The target was Placenta associated 8, tandem duplicate 1, a cysteine-rich protein from the Percomorphaceae fishes. The sequence used may be only one domain of it.

Target sequence: MAVTNQPGRYEPSDFQTGLCDCCEDFRTCCYGFFCFPCLGCSIASDMDECCLCGTGMPIRSVYRTRYNIRGSLCQDYLTAGCFPICATCQLKRDIDRRKEQGIF

The binder was a nanobody (VHH), which began as: QVQLQESGGGLVQAGGSLRLSCAASGRTDSIIAMAWFRQTPGKEREFVAAIRWSSGDTLYADSVKGRLTISRGNAKNTVSLQMNVLKPDDTAVYYCAAAAIEEYTSPTYWGQGTQVTVSS

This is the structural model for those sequences.
Amino acid sequence: MAVTNQPGRYEPSDFQTGLCDCCEDFRTCCYGFFCFPCLGCSIASDMDECCLCGTGMPIRSVYRTRYNIRGSLCQDYLTAGCFPICATCQLKRDIDRRKEQGIF
Amino acid sequence: QVQLQESGGGLVQAGGSLRLSCAASGRTDSIIAMAWFRQTPGKEREFVAAIRWSSGDTLYADSVKGRLTISRGNAKNTVSLQMNVLKPDDTAVYYCAAAAIEEYTSPTYWGQGTQVTVSS
């Protein structure tokens, strides 16, 4: 039933960077704006998904639920649809921070 | 909303230098980064260099590190690419690109490109 490092590790939280903070990590920002599929593939690799599944609402909603990040499906839909680059960059920045923190 | 115009391309001998410039017009206050790409016929566009507008931080492709330098230009809303020790392999159409965050969207803008030809 319970896994050792998921249900008891994740208090309610928010994404660790803002949606429009995409250029605070310049490398991620450049991938997002200039090679969006590359950024998507990087996220998919991190999440053990196929390369095509690293962008859009589905991966964002899965990530938020897995790490107990506040939001809703409606918010995920609008954010990923209206600001796909910013949303995908935000997701990648959060993954990288969780890796550094040892909680990914 | 943003128009980009490259200039400075041309023919140069191997070992020579060339300076490309890109002028941005329109809603330039929304620009957060500018970049140079290049493309040879039959290949995909290749990243060359990028500069963050607010801080001046730069990023370079490994193939051009130490030879090509991106910087803010002297004129407002311009970016330059200083190209030194040019090789025939640097022959390509060079494209200026701009990343922007606007009220409802985060578009990428591209220029029409400028030809750089390096002869042996």
């Amino acid at each position: 039933m319970a896994v050792t490092n998921q249900p008891g590790r994740y208090e309610p939280s928010d994404f660790q960077t803002g949606l429009c903070d995409c250029c605070e990590d310049f490398r991620t920002c450049c991938y997002g704006f200039f090679c969006f599929p590359c950024l998507g593939c990087s996220i998919a690799s991190d999440m053990d998904e196929c390369c095509l599944c690293g962008t859009g609402m589905p991966i964002r909603s899965v990530y938020r639920t897995r790490y107990n990040i506040r939001g809703s499906l409606c918010q995920d839909y609008l954010t990923a649809g209206c600001f796909p680059i910013c949303a995908t960059c935000q997701l990648k920045r959060d993954i990288d921070r969780r890796k550094e923190q040892g909680i990914f | 909303q943003v128009q980009l115009q490259e200039s400075g391309g041309g023919l140069v001998q191997a070992g020579g230098s060339l300076r490309l410039s890109c002028a941005a017009s329109g809603r330039t206050d929304s620009i957060i980064a500018m970049a140079w790409f290049r493309q040879t016929p039959g290949k995909e566009r290749e990243f060359v260099a990028a500069i963050r507008w607010s801080s001046g931080d730069t990023l370079y492709a490994d193939s051009v590190k130490g030879r090509l330098t991106i910087s803010r230009g002297n004129a407002k809303n311009t970016v330059s690419l200083q190209m030194n020790v040019l090789k025939p392999d640097d022959t390509a159409v060079y494209y200026c690109a701009a990343a922007a965050i606007e009220e409802y969207t985060s578009p990428t803008y591209w220029g029409q490109g400028t030809q750089v030809t390096v002869s042996s």

The site on the target was largely hydrophobic. It comprised Cys22, Phe26, Arg27, Cys29, Cys30, Phe33, Phe34, Cys82, Ile85 and Cys86 in helices, and Leu19, Cys20 and Phe83 in loops. Residues are numbered sequentially along each chain, with no antibody numbering scheme. All structures and binding effects here are model predictions, and experiments might show otherwise. Each mutant was made from the incumbent, the best design up to that point, and compared with it.

The first mutant combined A33I in CDR1, D57E in CDR2 and Y104R in CDR3. The starting nanobody had no reliable placement on the target, so the old residues had no known partners. The mutant ranked better and became the incumbent. Ile33 lay against the target's Phe26, Cys29, Cys30 and Phe34, Glu57 rested on its Phe26, and Arg104 grazed its Cys82. Isoleucine plausibly filled a nonpolar hollow that alanine was too short to reach into, although the gain could not be assigned to any one substitution.

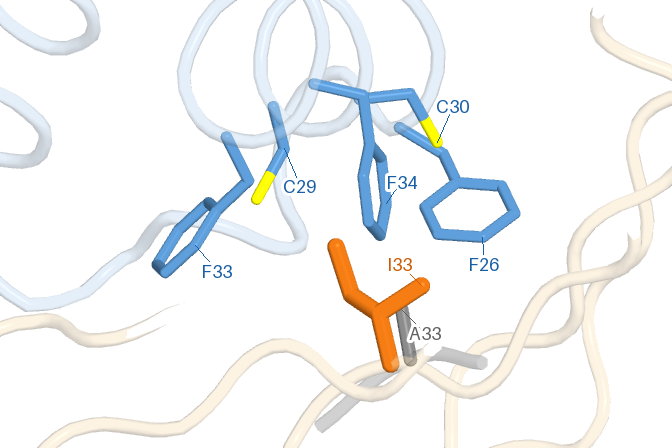
A33I near target Phe26, Cys29, Cys30, Phe33 and Phe34, with the old side chain gray, the new one orange and the target's residues blue. Only one of the repeated predictions is pictured each time, with dashes for its possible hydrogen bonds; the text goes by what most predictions agree on, which may be fewer bonds.

I33T and E57Y then replaced the isoleucine in that hollow and the glutamate on target Phe26. This mutant ranked far lower, and its position on the target became uncertain. Threonine is branched like isoleucine but smaller and polar, so it may have filled the hollow poorly. The bulky tyrosine could also have been responsible.

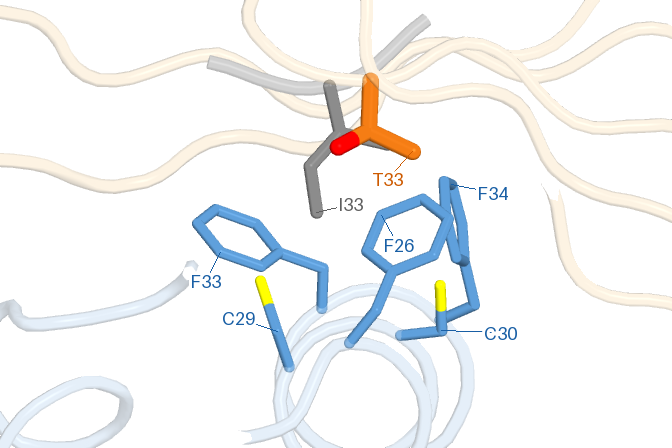
I33T with target Phe26, Cys29, Cys30, Phe33 and Phe34.

I33F, R52F and A99M were tried together. Besides Ile33, they replaced Arg52, which lay along target Cys23 and Phe26 and hydrogen-bonded to the Cys23 backbone, and Ala99, which sat against target Phe33 and Phe34. Predicted affinity decreased sharply, and no dependable binding mode remained. Larger side chains at positions 33 and 99 may have crowded an already close fit, while phenylalanine at 52 could not make the hydrogen bond.

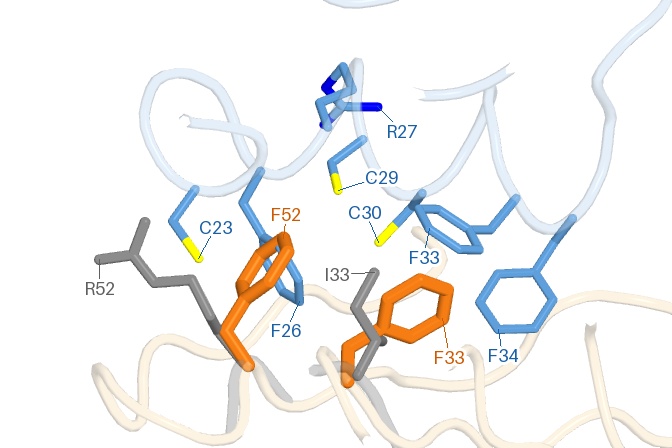
I33F and R52F laid onto the earlier design's pose, with target Cys23, Phe26, Arg27, Cys29, Cys30, Phe33 and Phe34.

S106V altered a single CDR3 residue, a serine in contact with the target's Phe33 and Ile85. The mutant ranked worse and could not be placed with confidence. Hydrophobic neighbors were thus not enough to make valine a good choice. Its branch next to the backbone may have fitted badly or disturbed the shape of the loop.

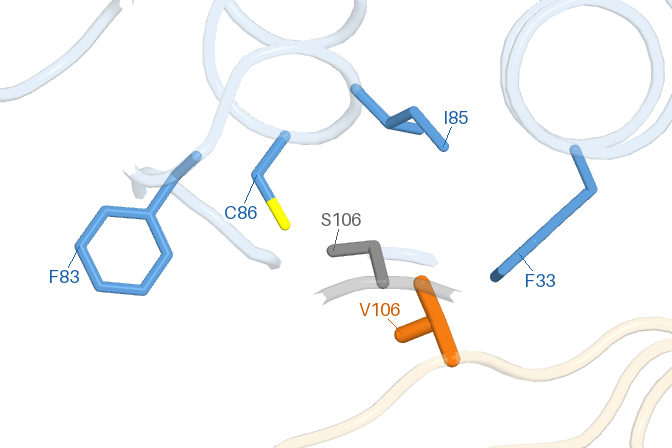
S106V with target Phe33, Phe83, Ile85 and Cys86.

Another mutant paired L59F with A99G. Leu59 in CDR2 had rested on target Phe26, Arg27 and Cys30, and Ala99 on target Phe33 and Phe34. The pair ranked lower than the incumbent, leaving the complex poorly defined. A rigid ring may have followed the helix surface less well than leucine, or glycine may have removed a useful methyl group and loosened CDR3.

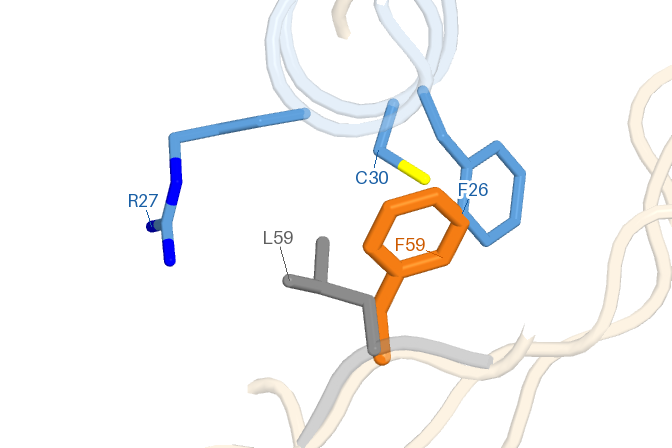
L59F laid onto the earlier design's pose, with target Phe26, Arg27 and Cys30.

I32R, A97L and S106N each changed a contact residue. Ile32 had touched the target's Cys22 and Phe33, Ala97 its Phe34, and Ser106 its Phe33 and Ile85. The result was a large decrease in predicted affinity, with no trustworthy structure for the complex. Arginine brought charge to a nonpolar contact, leucine added bulk beside an aromatic ring, and asparagine added a polar amide. Any of these could have done the damage.

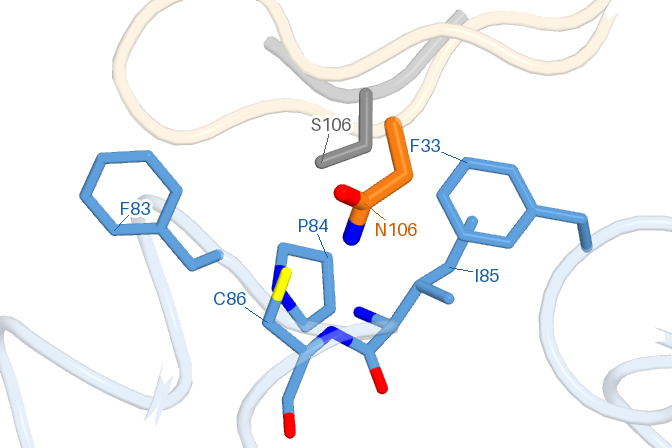
S106N laid onto the earlier design's pose, with target Phe33, Phe83, Pro84, Ile85 and Cys86.

E103D and P107V lay in CDR3, where Glu103 only brushed target Phe83 and Pro107 only brushed target Phe33. The ranking was essentially unchanged, so neither was kept. Asp103 had no persistent partner, and Val107 remained in faint contact with Phe33. Both positions were probably too peripheral for these changes to matter much.

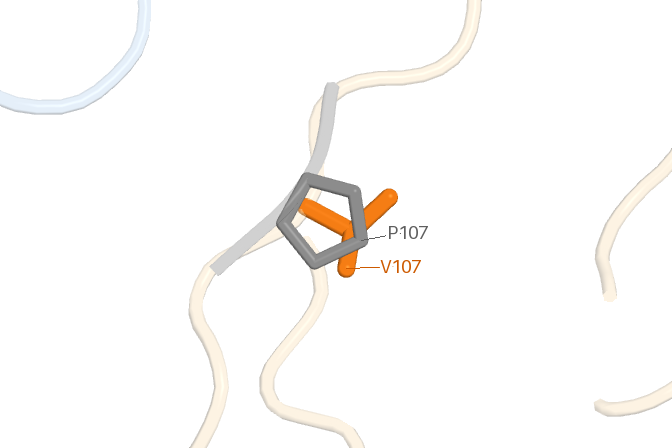
P107V, with no target residue close enough to be drawn.

I33Y, made alone, replaced the isoleucine seated among target Phe26, Cys29, Cys30 and Phe34. It ranked far worse, and the nanobody lost its well-defined placement. Here the loss could be traced to position 33 itself. Taken with the threonine and phenylalanine mutants, it suggested that the hollow suited a medium-sized aliphatic side chain and had little room for a ring.

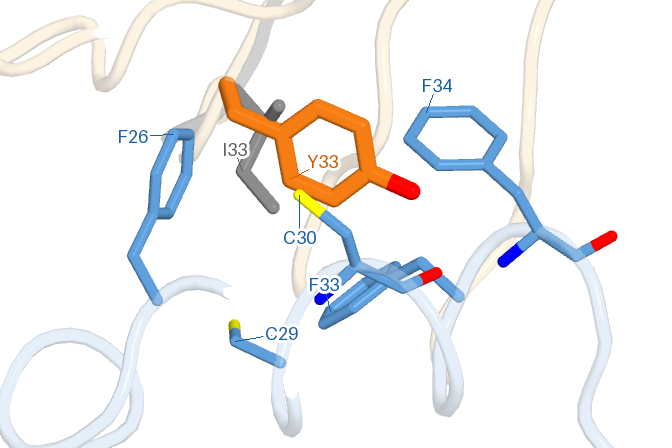
I33Y laid onto the earlier design's pose, with target Phe26, Cys29, Cys30, Phe33 and Phe34.

S54L changed a CDR2 serine with no lasting target contact, and the accompanying S106Y changed the serine on target Phe33 and Ile85. This mutant ranked about level with the incumbent and was not carried forward. Leu54 found no partner, while Tyr106 kept the serine's contacts and added target Cys86. Elsewhere in the binder, Ile32 lost target Cys22, and Thr108 exchanged a hydrogen bond to the target's Phe33 backbone for packing against that residue. These gains and losses may have canceled. Since tyrosine was accommodated at 106, size alone was unlikely to explain the valine result.

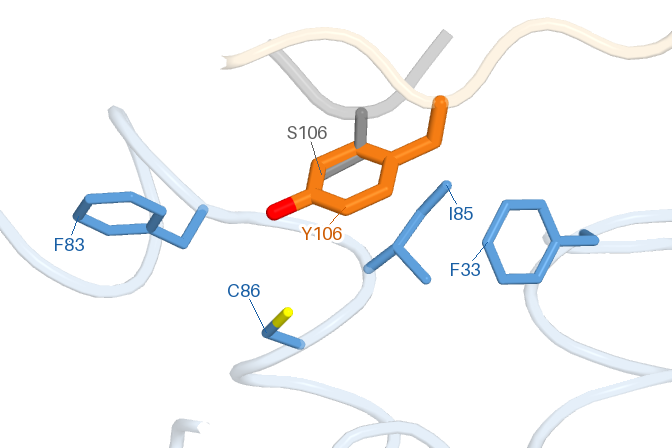
S106Y with target Phe33, Phe83, Ile85 and Cys86.

R52F was next made by itself, removing the arginine that lay on target Cys23 and Phe26 and hydrogen-bonded to the Cys23 backbone. Predicted affinity decreased steeply, and the binding mode was no longer clear. The missing hydrogen bond was one possible cause, and a stiff ring crowding Phe26 was another. This substitution could by itself have accounted for the earlier triple mutant that contained it.

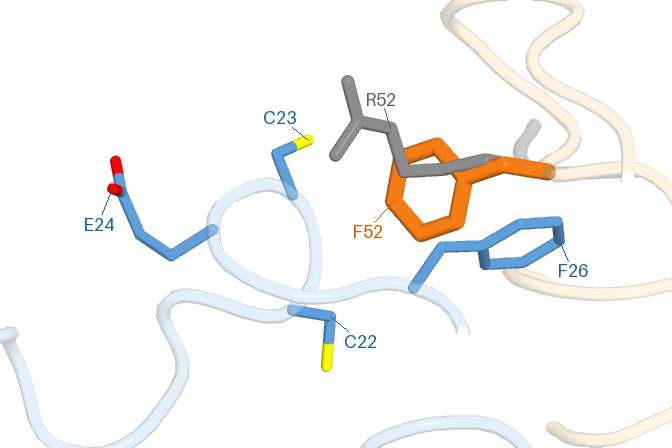
R52F with target Cys22, Cys23, Glu24 and Phe26.

T105L and P107E returned to CDR3, where Thr105 had no stable contact and Pro107 skimmed target Phe33. The mutant ranked higher and took over as the incumbent. Leu105 now lay against target Phe83, while Glu107 stayed at the fringe of Phe33. The binder's Ile101 also gained target Phe33, and its Arg104 gained target Cys20. Covering an aromatic ring with leucine was a likely source of the benefit, but removing the proline may also have let the loop settle closer.

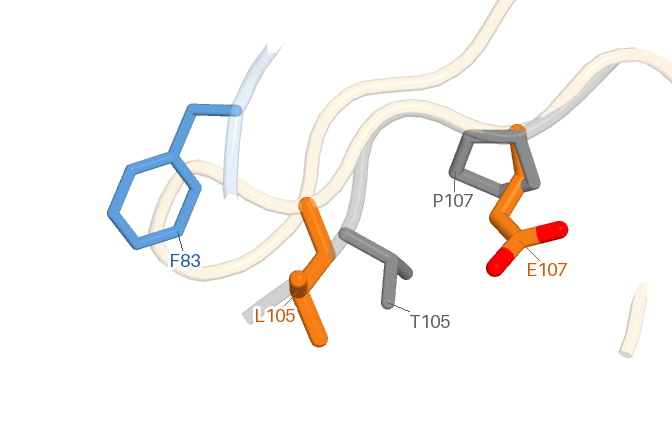
T105L and P107E with target Phe83, the old binder laid onto the new pose.

A100L enlarged a CDR3 alanine that had only marginal contact with target Phe33. Predicted affinity hardly moved, and the alanine was retained. Leucine made the same marginal contact, probably because the side chain at this position was not directed into the interface.

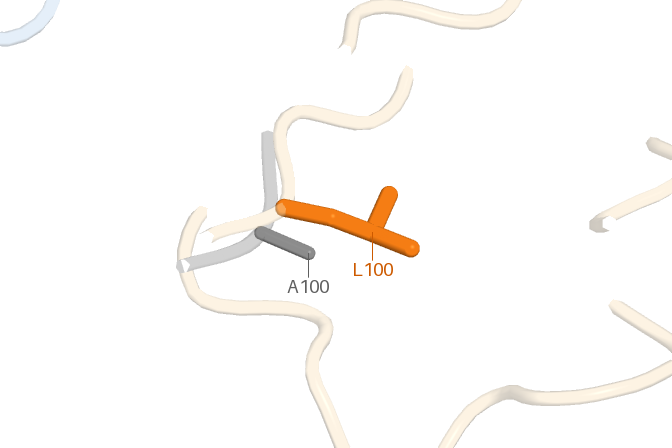
A100L, with no target residue near enough to be drawn.

R52N and S106P replaced the arginine on target Cys23 and Phe26 and the serine on target Phe33 and Ile85. The mutant ranked much worse, with no reliable docking arrangement. Proline restricts the backbone and may have distorted CDR3 at a point of contact. Asparagine's effect at 52 could not be separated from that.

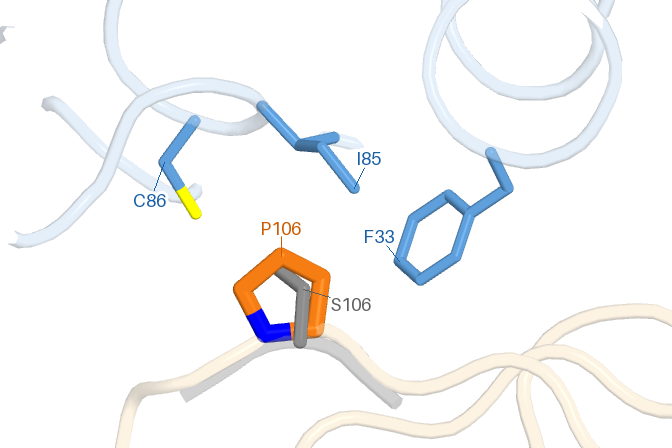
S106P laid onto the earlier design's pose, with target Phe33, Ile85 and Cys86.

T58A was combined with E103D. Thr58 in CDR2 had lightly touched target Phe26, and Glu103 had no consistent contact in this incumbent. Predicted affinity increased, and both substitutions were carried forward. Ala58 still only grazed Phe26, Asp103 brushed target Phe83, and the binder's Ile101 picked up target Cys20. Such light contacts explained little, though a small shift of the loops may have helped. E103D had earlier been part of a neutral pair, so its own contribution stayed uncertain.

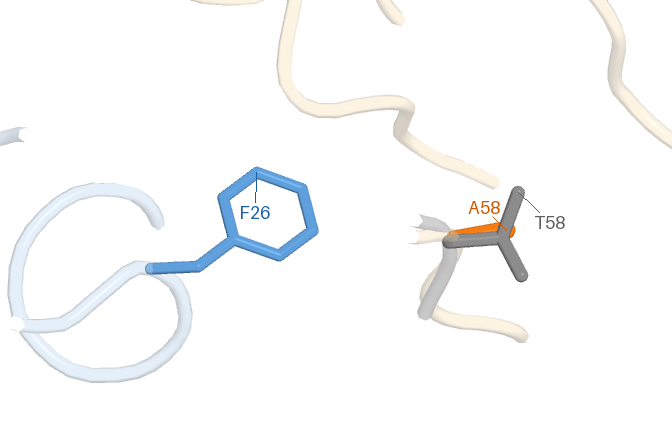
T58A with target Phe26.

R52S shortened the arginine that still lay along target Cys23 and Phe26 and hydrogen-bonded to the Cys23 backbone. This mutant ranked better and became the incumbent. Ser52 kept the contact with Phe26 but gave up Cys23 entirely, so the hydrogen bond had been dispensable. In hindsight, phenylalanine had more likely suffered from its rigid bulk. A flexible arginine could perhaps bend around Phe26, while a small serine fitted beside it more easily.

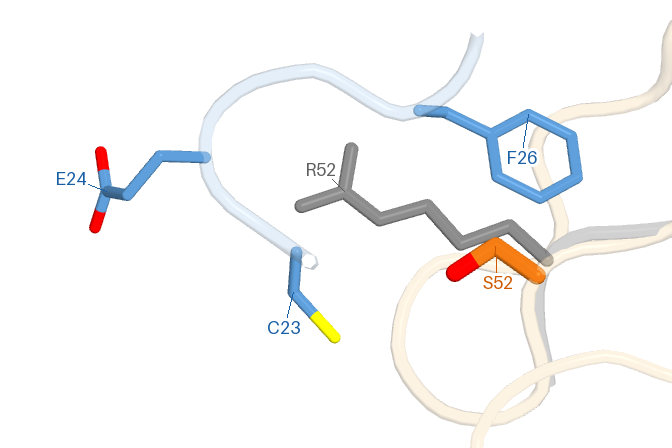
R52S with target Cys23, Glu24 and Phe26.

W53R exchanged the neighboring CDR2 tryptophan, which had no sustained contact with the target. The mutant ranked higher, and the substitution was kept. Arg53 made no sustained contact either, so the contacts did not explain the gain. Removing an exposed aromatic group, or adding positive charge near an acidic stretch of the target, were only possibilities.

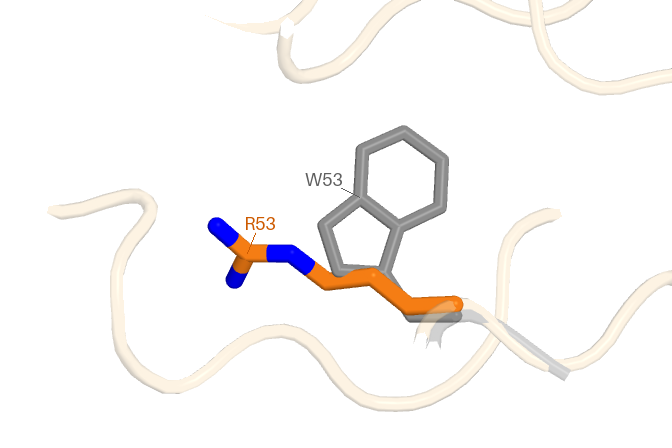
W53R, with no target residue within drawing range.

That mutant was the best design overall. It ranked far better than the starting nanobody and had a confidently predicted interface, carrying A33I, R52S, W53R, D57E, T58A, E103D, Y104R, T105L and P107E.

Final sequence: QVQLQESGGGLVQAGGSLRLSCAASGRTDSIIIMAWFRQTPGKEREFVAAISRSSGEALYADSVKGRLTISRGNAKNTVSLQMNVLKPDDTAVYYCAAAAIEDRLSETYWGQGTQVTVSS

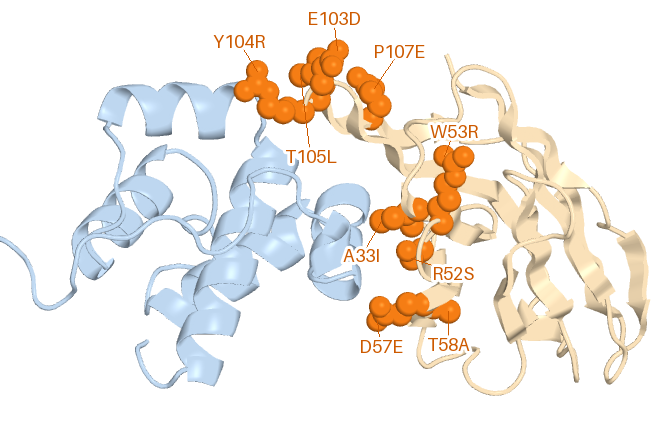
The whole final complex, with the target pale blue, the binder pale orange and the side chains that differ from the start as orange spheres.

The predictions favored a binder that covered the target's phenylalanines and nearby cysteines with closely fitted, mostly nonpolar side chains. Binder position 33 called for a medium aliphatic residue, isoleucine, among target Phe26, Cys29, Cys30 and Phe34. The binder's Ser52, Glu57 and Leu59 enclosed target Phe26, with a small side chain preferred at 52. Its Ala35, Ala97, Ala99, Thr108 and framework Phe37 surrounded target Phe34, while its Ile32, Ala99, Ile101 and Ser106 covered target Phe33. CDR3 extended the interface through Arg104 on target Leu19, Cys20 and Phe83, and through a hydrophobic Leu105 on Phe83. Several of these binder residues were never varied, so their ideal side chains remained open.

The clearest things to avoid, by these predictions, were tyrosine at binder position 33, phenylalanine at 52 and valine at 106. On weaker evidence from combined substitutions, the predictions also disfavored threonine or phenylalanine at 33, charge at 32, aromatic rings at 57 and 59, replacing the alanines at 97 and 99, and asparagine or proline at 106. Added hydrophobic bulk brought no evident benefit at 54 or 100, where it gained no hold on the target.